# A nanobody against DNA-3-methyladenine glycosylase II

The surface covered by the nanobody ran from an exposed loop near the target's N-terminus, across a partly hydrophobic patch between helices, to a charged helix near its C-terminus. The target was DNA-3-methyladenine glycosylase II from Spirochaetales, possibly a single domain of it. All structures were computed, and the effect of each change was inferred from those predictions rather than measured.

Target sequence: MHEQAIQQLRNADPMLDHVIGKVGTLNYAPEQDGFAFLVQVIIGQMLSAKAADTIYARLVDKVDSSVTPAAVAMLEEDVLRSLGIARRKAQTILALAQEVIQDPKVLDELAFLDDRQCLASLCRYKGIGPWTAKMYLIFVLDRPDVLPLEDGAFLQAFRHLYGDVDIETRASLWKPYRSLAARHLYRFLDLGYCT

Starting nanobody: QVQLQESGGGLVQAGGSLRLSCAASGSIYSGSEEGWYRQAPGKEREFVAAINSRGSTSYADSVKGRFTISRDNAKNTVYLQMNSLKPEDTAVYYCAVFRPPPFRGSYWGQGTQVTVSS

The predicted pose of the binder on its target:
Amino acid sequence: MHEQAIQQLRNADPMLDHVIGKVGTLNYAPEQDGFAFLVQVIIGQMLSAKAADTIYARLVDKVDSSVTPAAVAMLEEDVLRSLGIARRKAQTILALAQEVIQDPKVLDELAFLDDRQCLASLCRYKGIGPWTAKMYLIFVLDRPDVLPLEDGAFLQAFRHLYGDVDIETRASLWKPYRSLAARHLYRFLDLGYCT
Amino acid sequence: QVQLQESGGGLVQAGGSLRLSCAASGSIYSGSEEGWYRQAPGKEREFVAAINSRGSTSYADSVKGRFTISRDNAKNTVYLQMNSLKPEDTAVYYCAVFRPPPFRGSYWGQGTQVTVSS
């Protein structure tokens, strides 16, 4: 975890200083499997966490715990739908699997793009919008300065802490560590402080 | 769906030791962070210790050097070894599992009482 970045956030924003003090040290590791991460996020779009978990667990079981492009591409759309995956999500997942099979470095090459280019590249896939793309940048690529405005949990925590304050204006104080700031807001919400 | 069950709490004299266990039933995502929190009467709940899926640990300053968190993956159980206990460690201890991003959310045990007498 980035101790210097955390101290900069605490100095820049007294409310975030309070949040960091309540949350304590975050202890996380970046996601290692970008393809499996995208599949899981696509399945979870517009679903409760519980529903998303149930469906993803069925897919994991179907492919014998190895959610790879090859394993997923061998499944038919109807099989994915039988697991509870909506048709449009199934089509997106299969298209992504085929893309990675044809170009095995396509996701890895995103690491060489800046945030704007990464977002544009990911959003080219039908069924991947800004929310899904930003989750990938924050949690897979470990990009430090991504502001997840599209995320309902982020918005819920932000509004609880700052009320009607303009989000982009306030978040500018967090630069260049807006992802790390967002991670603390997520934990603050998960600890129950926003109820 | 994950259910958490704490055990190992009780009454102990200052300077003594206790080992808390948190057994999880159900599947825990590989990216989850697991931890211990405590709440003393009239105080807010506070962080104690955490362990991630790769075995990396963190501790609150107040317990460093005295408490050790560990995980037995085969038993799906997290432990908190508490040594050199002090009366100010008296609290209800809760275990928690925080889901990996982006899915977020948390699961909590019911808590176990630790009372340290002087």

Residues are numbered sequentially along each chain, without an antibody numbering scheme. At the start, the binder's CDR2 lay along the target loop from Thr25 to Gln32. CDR3 touched the target's Phe37, Val41 and Phe139 and formed salt bridges with Asp53 and Asp190, while CDR1 paired with Arg187. Each variant was built on and compared with the baseline, the best design up to that point.

## CDR2 and the contacts around target Asp53

Putting asparagine in place of the binder's Ser58, in CDR2, was predicted to weaken binding. Serine had rested against target Thr25, and asparagine added hydrogen bonds to that residue's side chain and backbone. However, the binder's Glu33 lost its hold on target Asn27, so the local gain may have come at a cost further along the loop.

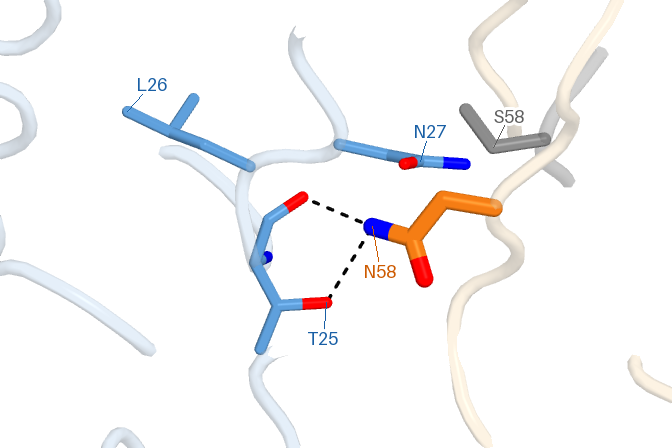
Asparagine in place of Ser58 near target Thr25, Leu26 and Asn27, with the old side chain gray, the new one orange and target residues blue. Here and below, any dashes link polar atoms that lie close in one sampled model; the discussion ignores those that don't recur across predictions.

Two CDR3 changes together, lysine in place of Arg99 and leucine in place of Phe103, were predicted to give stronger binding. Lysine kept the salt bridge to target Asp53, and leucine lay against Asp53 where phenylalanine had touched Gln40 and Val41. The framework's Tyr37 and Phe47 gained contacts around target Val23, while Glu33 and Ser56 lost contacts with Asn27. This comparison could not divide the credit, and both changes entered the baseline.

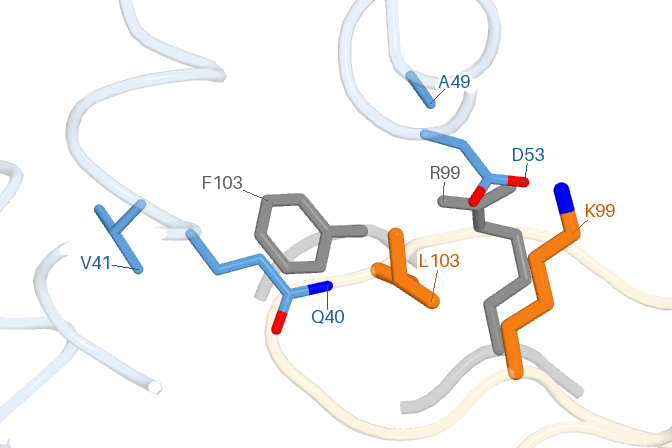
Lysine in place of Arg99 and leucine in place of Phe103, with target Gln40, Val41, Ala49 and Asp53.

With glycine in place of Ser56 in CDR2, predicted affinity improved. Serine's hydrogen bond to target Asn27 disappeared, and glycine only grazed that residue. In exchange, the binder's Arg54 gained a hydrogen bond to the backbone of Pro30 and contact with Gln32, and Leu103 reached Gln40. Removing the side chain may have let CDR2 settle better against the target loop. Gly56 was carried forward.

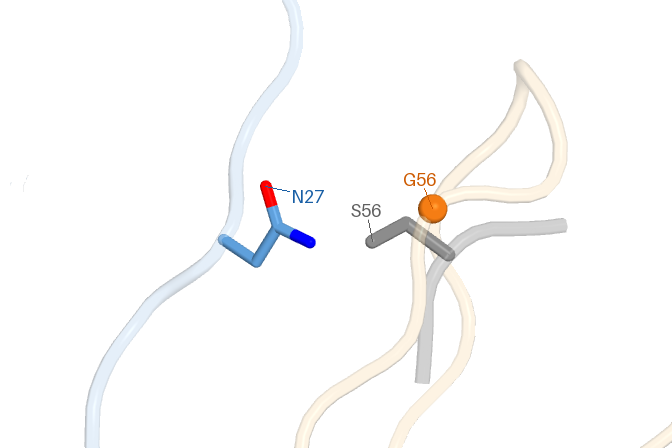
Glycine in place of Ser56, beside target Asn27.

Restoring arginine in place of Lys99 was predicted to make a worse binder. Either residue formed the salt bridge to target Asp53, but with arginine the binder's Tyr29 and Leu103 both lost contact with that aspartate. The broad guanidinium group seemed to crowd a site that lysine could share.

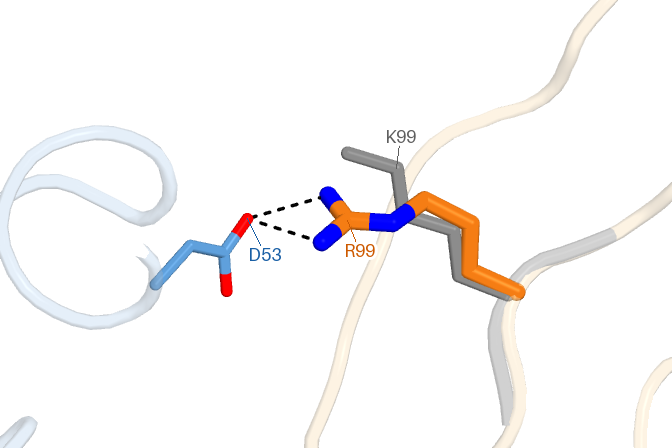
Arginine in place of Lys99, beside target Asp53.

Introducing threonine in place of Gly56 was expected to loosen binding. Threonine made fuller contact with target Asn27, but the binder's Thr57 lost its backbone hydrogen bond there, and Arg54 lost Pro30 and Gln32. Since serine had also trailed glycine, even a small side chain here appeared to hinder the neighboring residues.

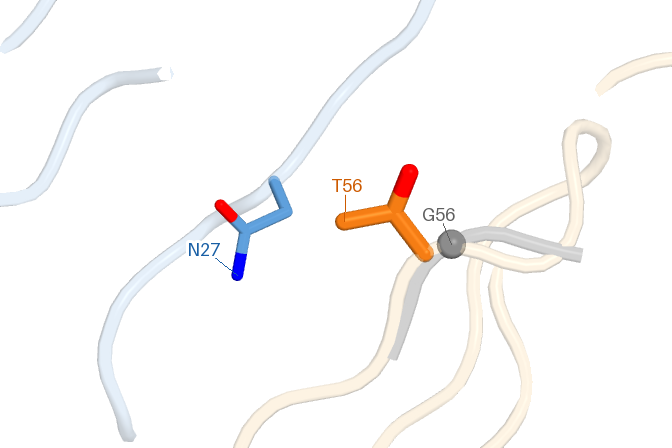
Threonine in place of Gly56, beside target Asn27.

## The CDR3 tip and the target's helices

The effect of serine in place of Pro102, together with valine in place of Arg104, was predicted to be weaker binding. Proline had nestled against target Phe37, Gln40 and Val41, whereas serine found no stable partner. Valine merely brushed Ala49 and could not replace arginine's salt bridge to Asp190 or its hydrogen bond to the Tyr186 backbone. The binder also shifted on the target, and its Phe47 left Val23 and Gly24. Either change could have been responsible.

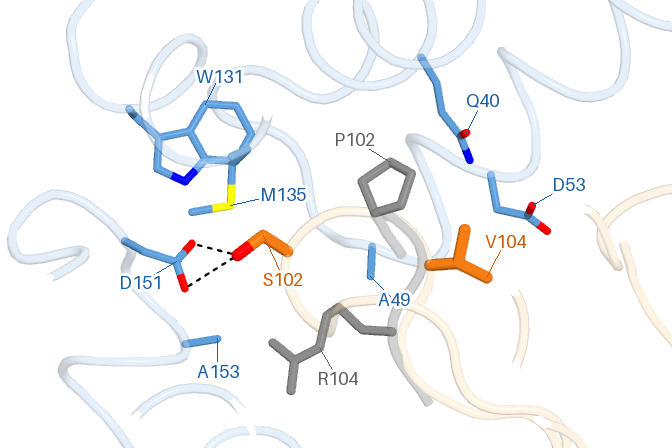
Serine in place of Pro102 and valine in place of Arg104, with nearby target residues including Gln40, Ala49, Met135 and Ala153.

Isoleucine in place of Leu103 lowered the predicted affinity. Leucine had spanned target Gln40 and Asp53, but isoleucine touched only Gln40. New contacts from the binder's Tyr29 to Asp53 and Arg104 to Ala153 did not compensate. Branching closer to the backbone probably gave this isomer a less suitable shape for the gap.

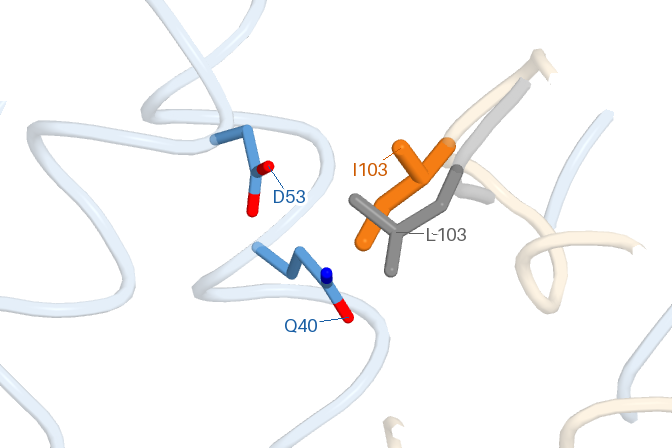
Isoleucine in place of Leu103, with target Gln40 and Asp53.

A variant with proline in place of Glu33 and phenylalanine in place of Leu103 was predicted to be a poorer binder. Proline gave up CDR1's salt bridge to target Arg187. Phenylalanine kept Gln40 and Asp53 and also reached the target's Tyr56, while the binder's Arg54 lost its bond to Pro30. The missing charge pair was a plausible cause, though neither change was isolated.

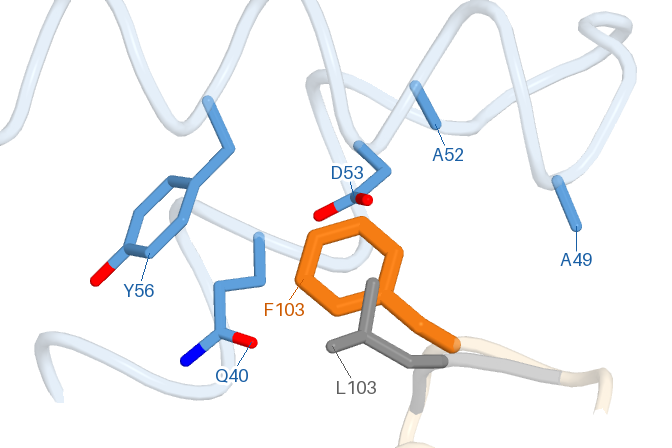
Phenylalanine in place of Leu103, with target residues including Gln40, Asp53 and Tyr56.

Placing isoleucine at the binder's Pro101 was expected to make binding weaker. It kept proline's contact with target Phe139 and added Phe37, so the contacts did not explain the result. Proline's ring may have helped hold the CDR3 tip in shape.

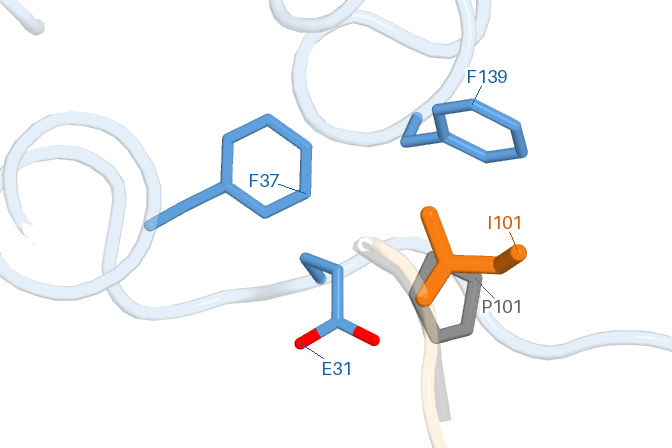
Isoleucine in place of Pro101, with target Glu31, Phe37 and Phe139.

## CDR1 and the flanks of CDR2 and CDR3

Glycine in place of the binder's Tyr29, in CDR1, was predicted to give much weaker binding. Tyrosine had donated a hydrogen bond to target Asp53, while glycine had no lasting contact. A new contact between the binder's Phe98 and Asp190 did not make up for it. Both the hydroxyl and the ring's support of the loop may have mattered.

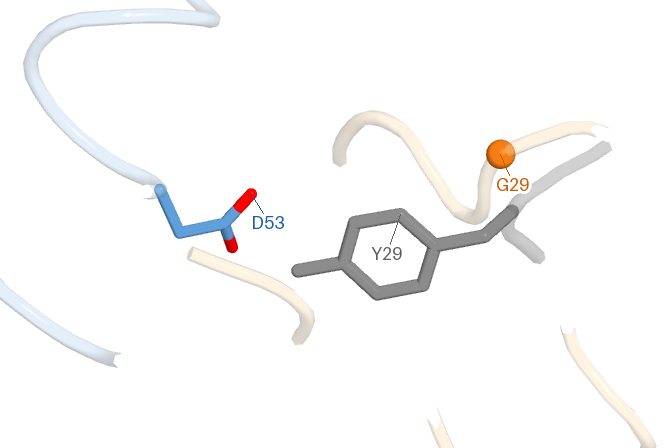
Glycine in place of the binder's Tyr29, with target Asp53.

Predicted affinity was compromised by aspartate in place of Glu33 combined with histidine in place of Ser58. Aspartate preserved the salt bridge to target Arg187. Histidine lay against Thr25 and hydrogen-bonded to its side chain, replacing the bond that serine made to its backbone in this baseline. The pairing left open which change was at fault.

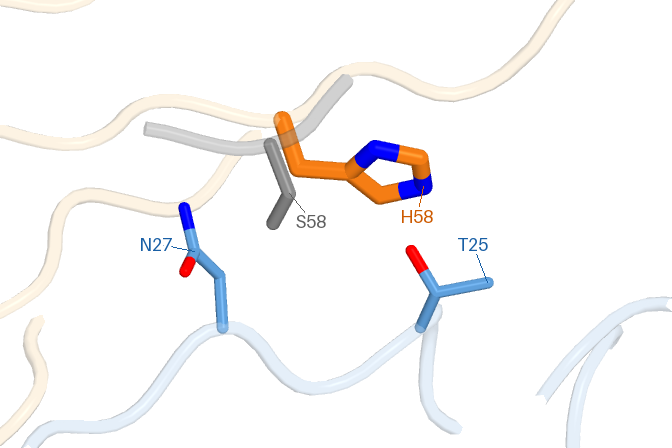
Histidine in place of Ser58, with target Thr25 and Asn27.

Leucine in place of Gly105, in CDR3, was expected to give a weaker binder. Glycine's backbone had hydrogen-bonded to target Asp190, and leucine traded that bond for contact with Ala49, Lys50 and Asp53. The binder's Tyr29 lost Asp53, Leu103 lost Gln40 and Arg54 lost Pro30. The added bulk apparently disturbed an arrangement that already fitted.

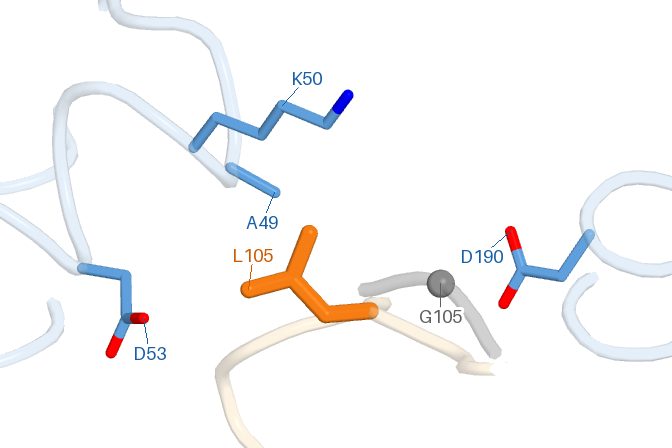
Leucine in place of Gly105, with target Ala49, Lys50, Asp53 and Asp190.

Introducing tryptophan in place of Arg54, in CDR2, was predicted to loosen binding. It kept contact with the target's Ala29 but lost Gln32 and the hydrogen bond to the Pro30 backbone. A flexible hydrogen-bond donor seemed to suit this exposed loop better than a rigid ring system.

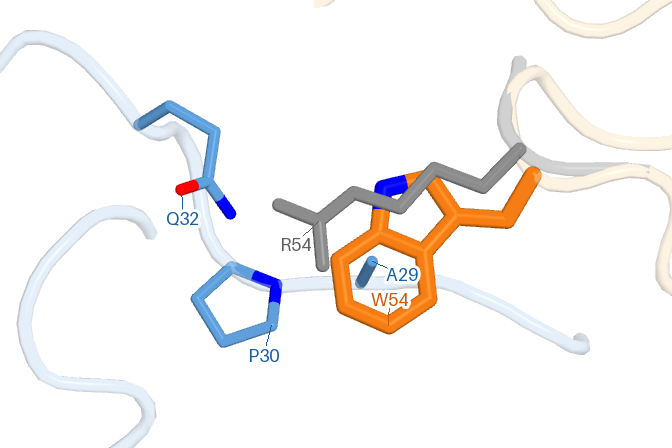
Tryptophan in place of Arg54, with target Ala29, Pro30 and Gln32.

The effect of histidine in place of Gly105 was computed to be far weaker binding. Histidine leaned on target Lys50, and the backbone bond to Asp190 was again lost. The CDR3 tip rearranged, with Pro101 meeting Tyr186 and Pro102 leaving Gln40 for Trp131. Two chemically different replacements had now fared worse, suggesting that this position needed glycine's small size or backbone freedom.

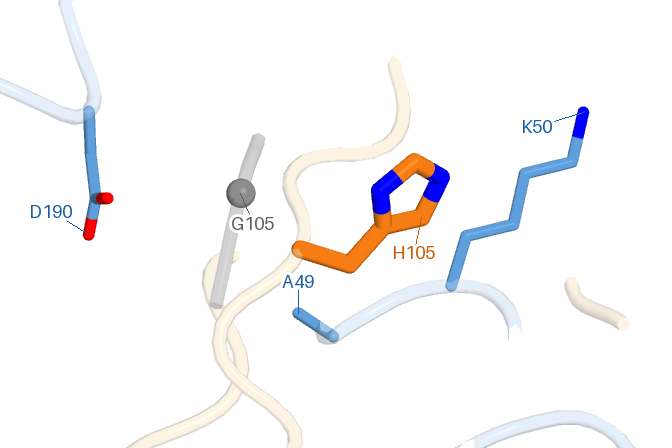
Histidine in place of Gly105, with target Ala49, Lys50 and Asp190.

Aspartate in place of Glu33, on its own, improved the predicted affinity. The salt bridge to target Arg187 remained, and the binder's Phe98 gained contact with Asp190. The shorter acid may have drawn the binder closer to this helix. The result also pointed to His58 as the liability in the earlier pairing. Asp33 joined the baseline.

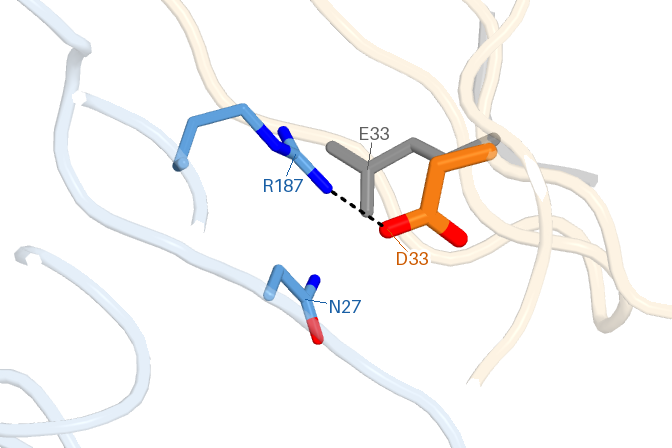
Aspartate in place of Glu33, with target Asn27 and Arg187.

## The whole interface

The best design overall carried Asp33, Gly56, Lys99 and Leu103. It was predicted to bind far better than the starting nanobody, and its interface was modelled with confidence.

Final nanobody: QVQLQESGGGLVQAGGSLRLSCAASGSIYSGSDEGWYRQAPGKEREFVAAINSRGGTSYADSVKGRFTISRDNAKNTVYLQMNSLKPEDTAVYYCAVFKPPPLRGSYWGQGTQVTVSS

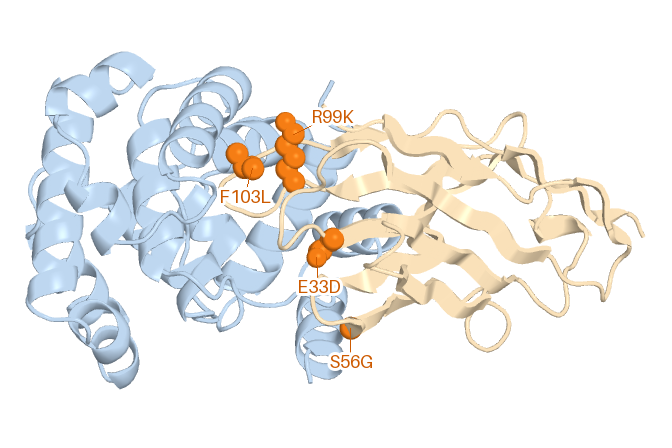
The final complex, with the target pale blue, the binder pale orange and the side chains that differ from the start shown as orange spheres.

The predictions favored a binder that met three charged target residues with well-fitted partners. Target Asp53 was best served by the binder's Lys99 and Tyr29 together, with Leu103 spanning from it to Gln40. Target Arg187 favored a short acid at binder position 33. Target Asp190 paired with Arg104 and the backbone of Gly105.

Between these sites, the binder's Pro101 and Pro102 covered the target's Phe37, Val41 and Phe139, although Pro102, like Arg104, was never changed alone. Along the target's N-terminal loop, the predictions favored arginine at binder position 54, glycine at 56 and serine at 58. The binder's Tyr37, Phe98 and Trp108 lay against target Leu191, and its Glu44 paired with Lys22, but these went untested.

The predictions argued against removing the binder's Tyr29, replacing Pro101 or Leu103 with isoleucine, and adding bulk at positions 56, 58, 99 or 105. Extra contacts at a changed residue often came with lower predicted affinity, and the favored side chains were compact ones that appeared to leave their neighbors room to reach the target.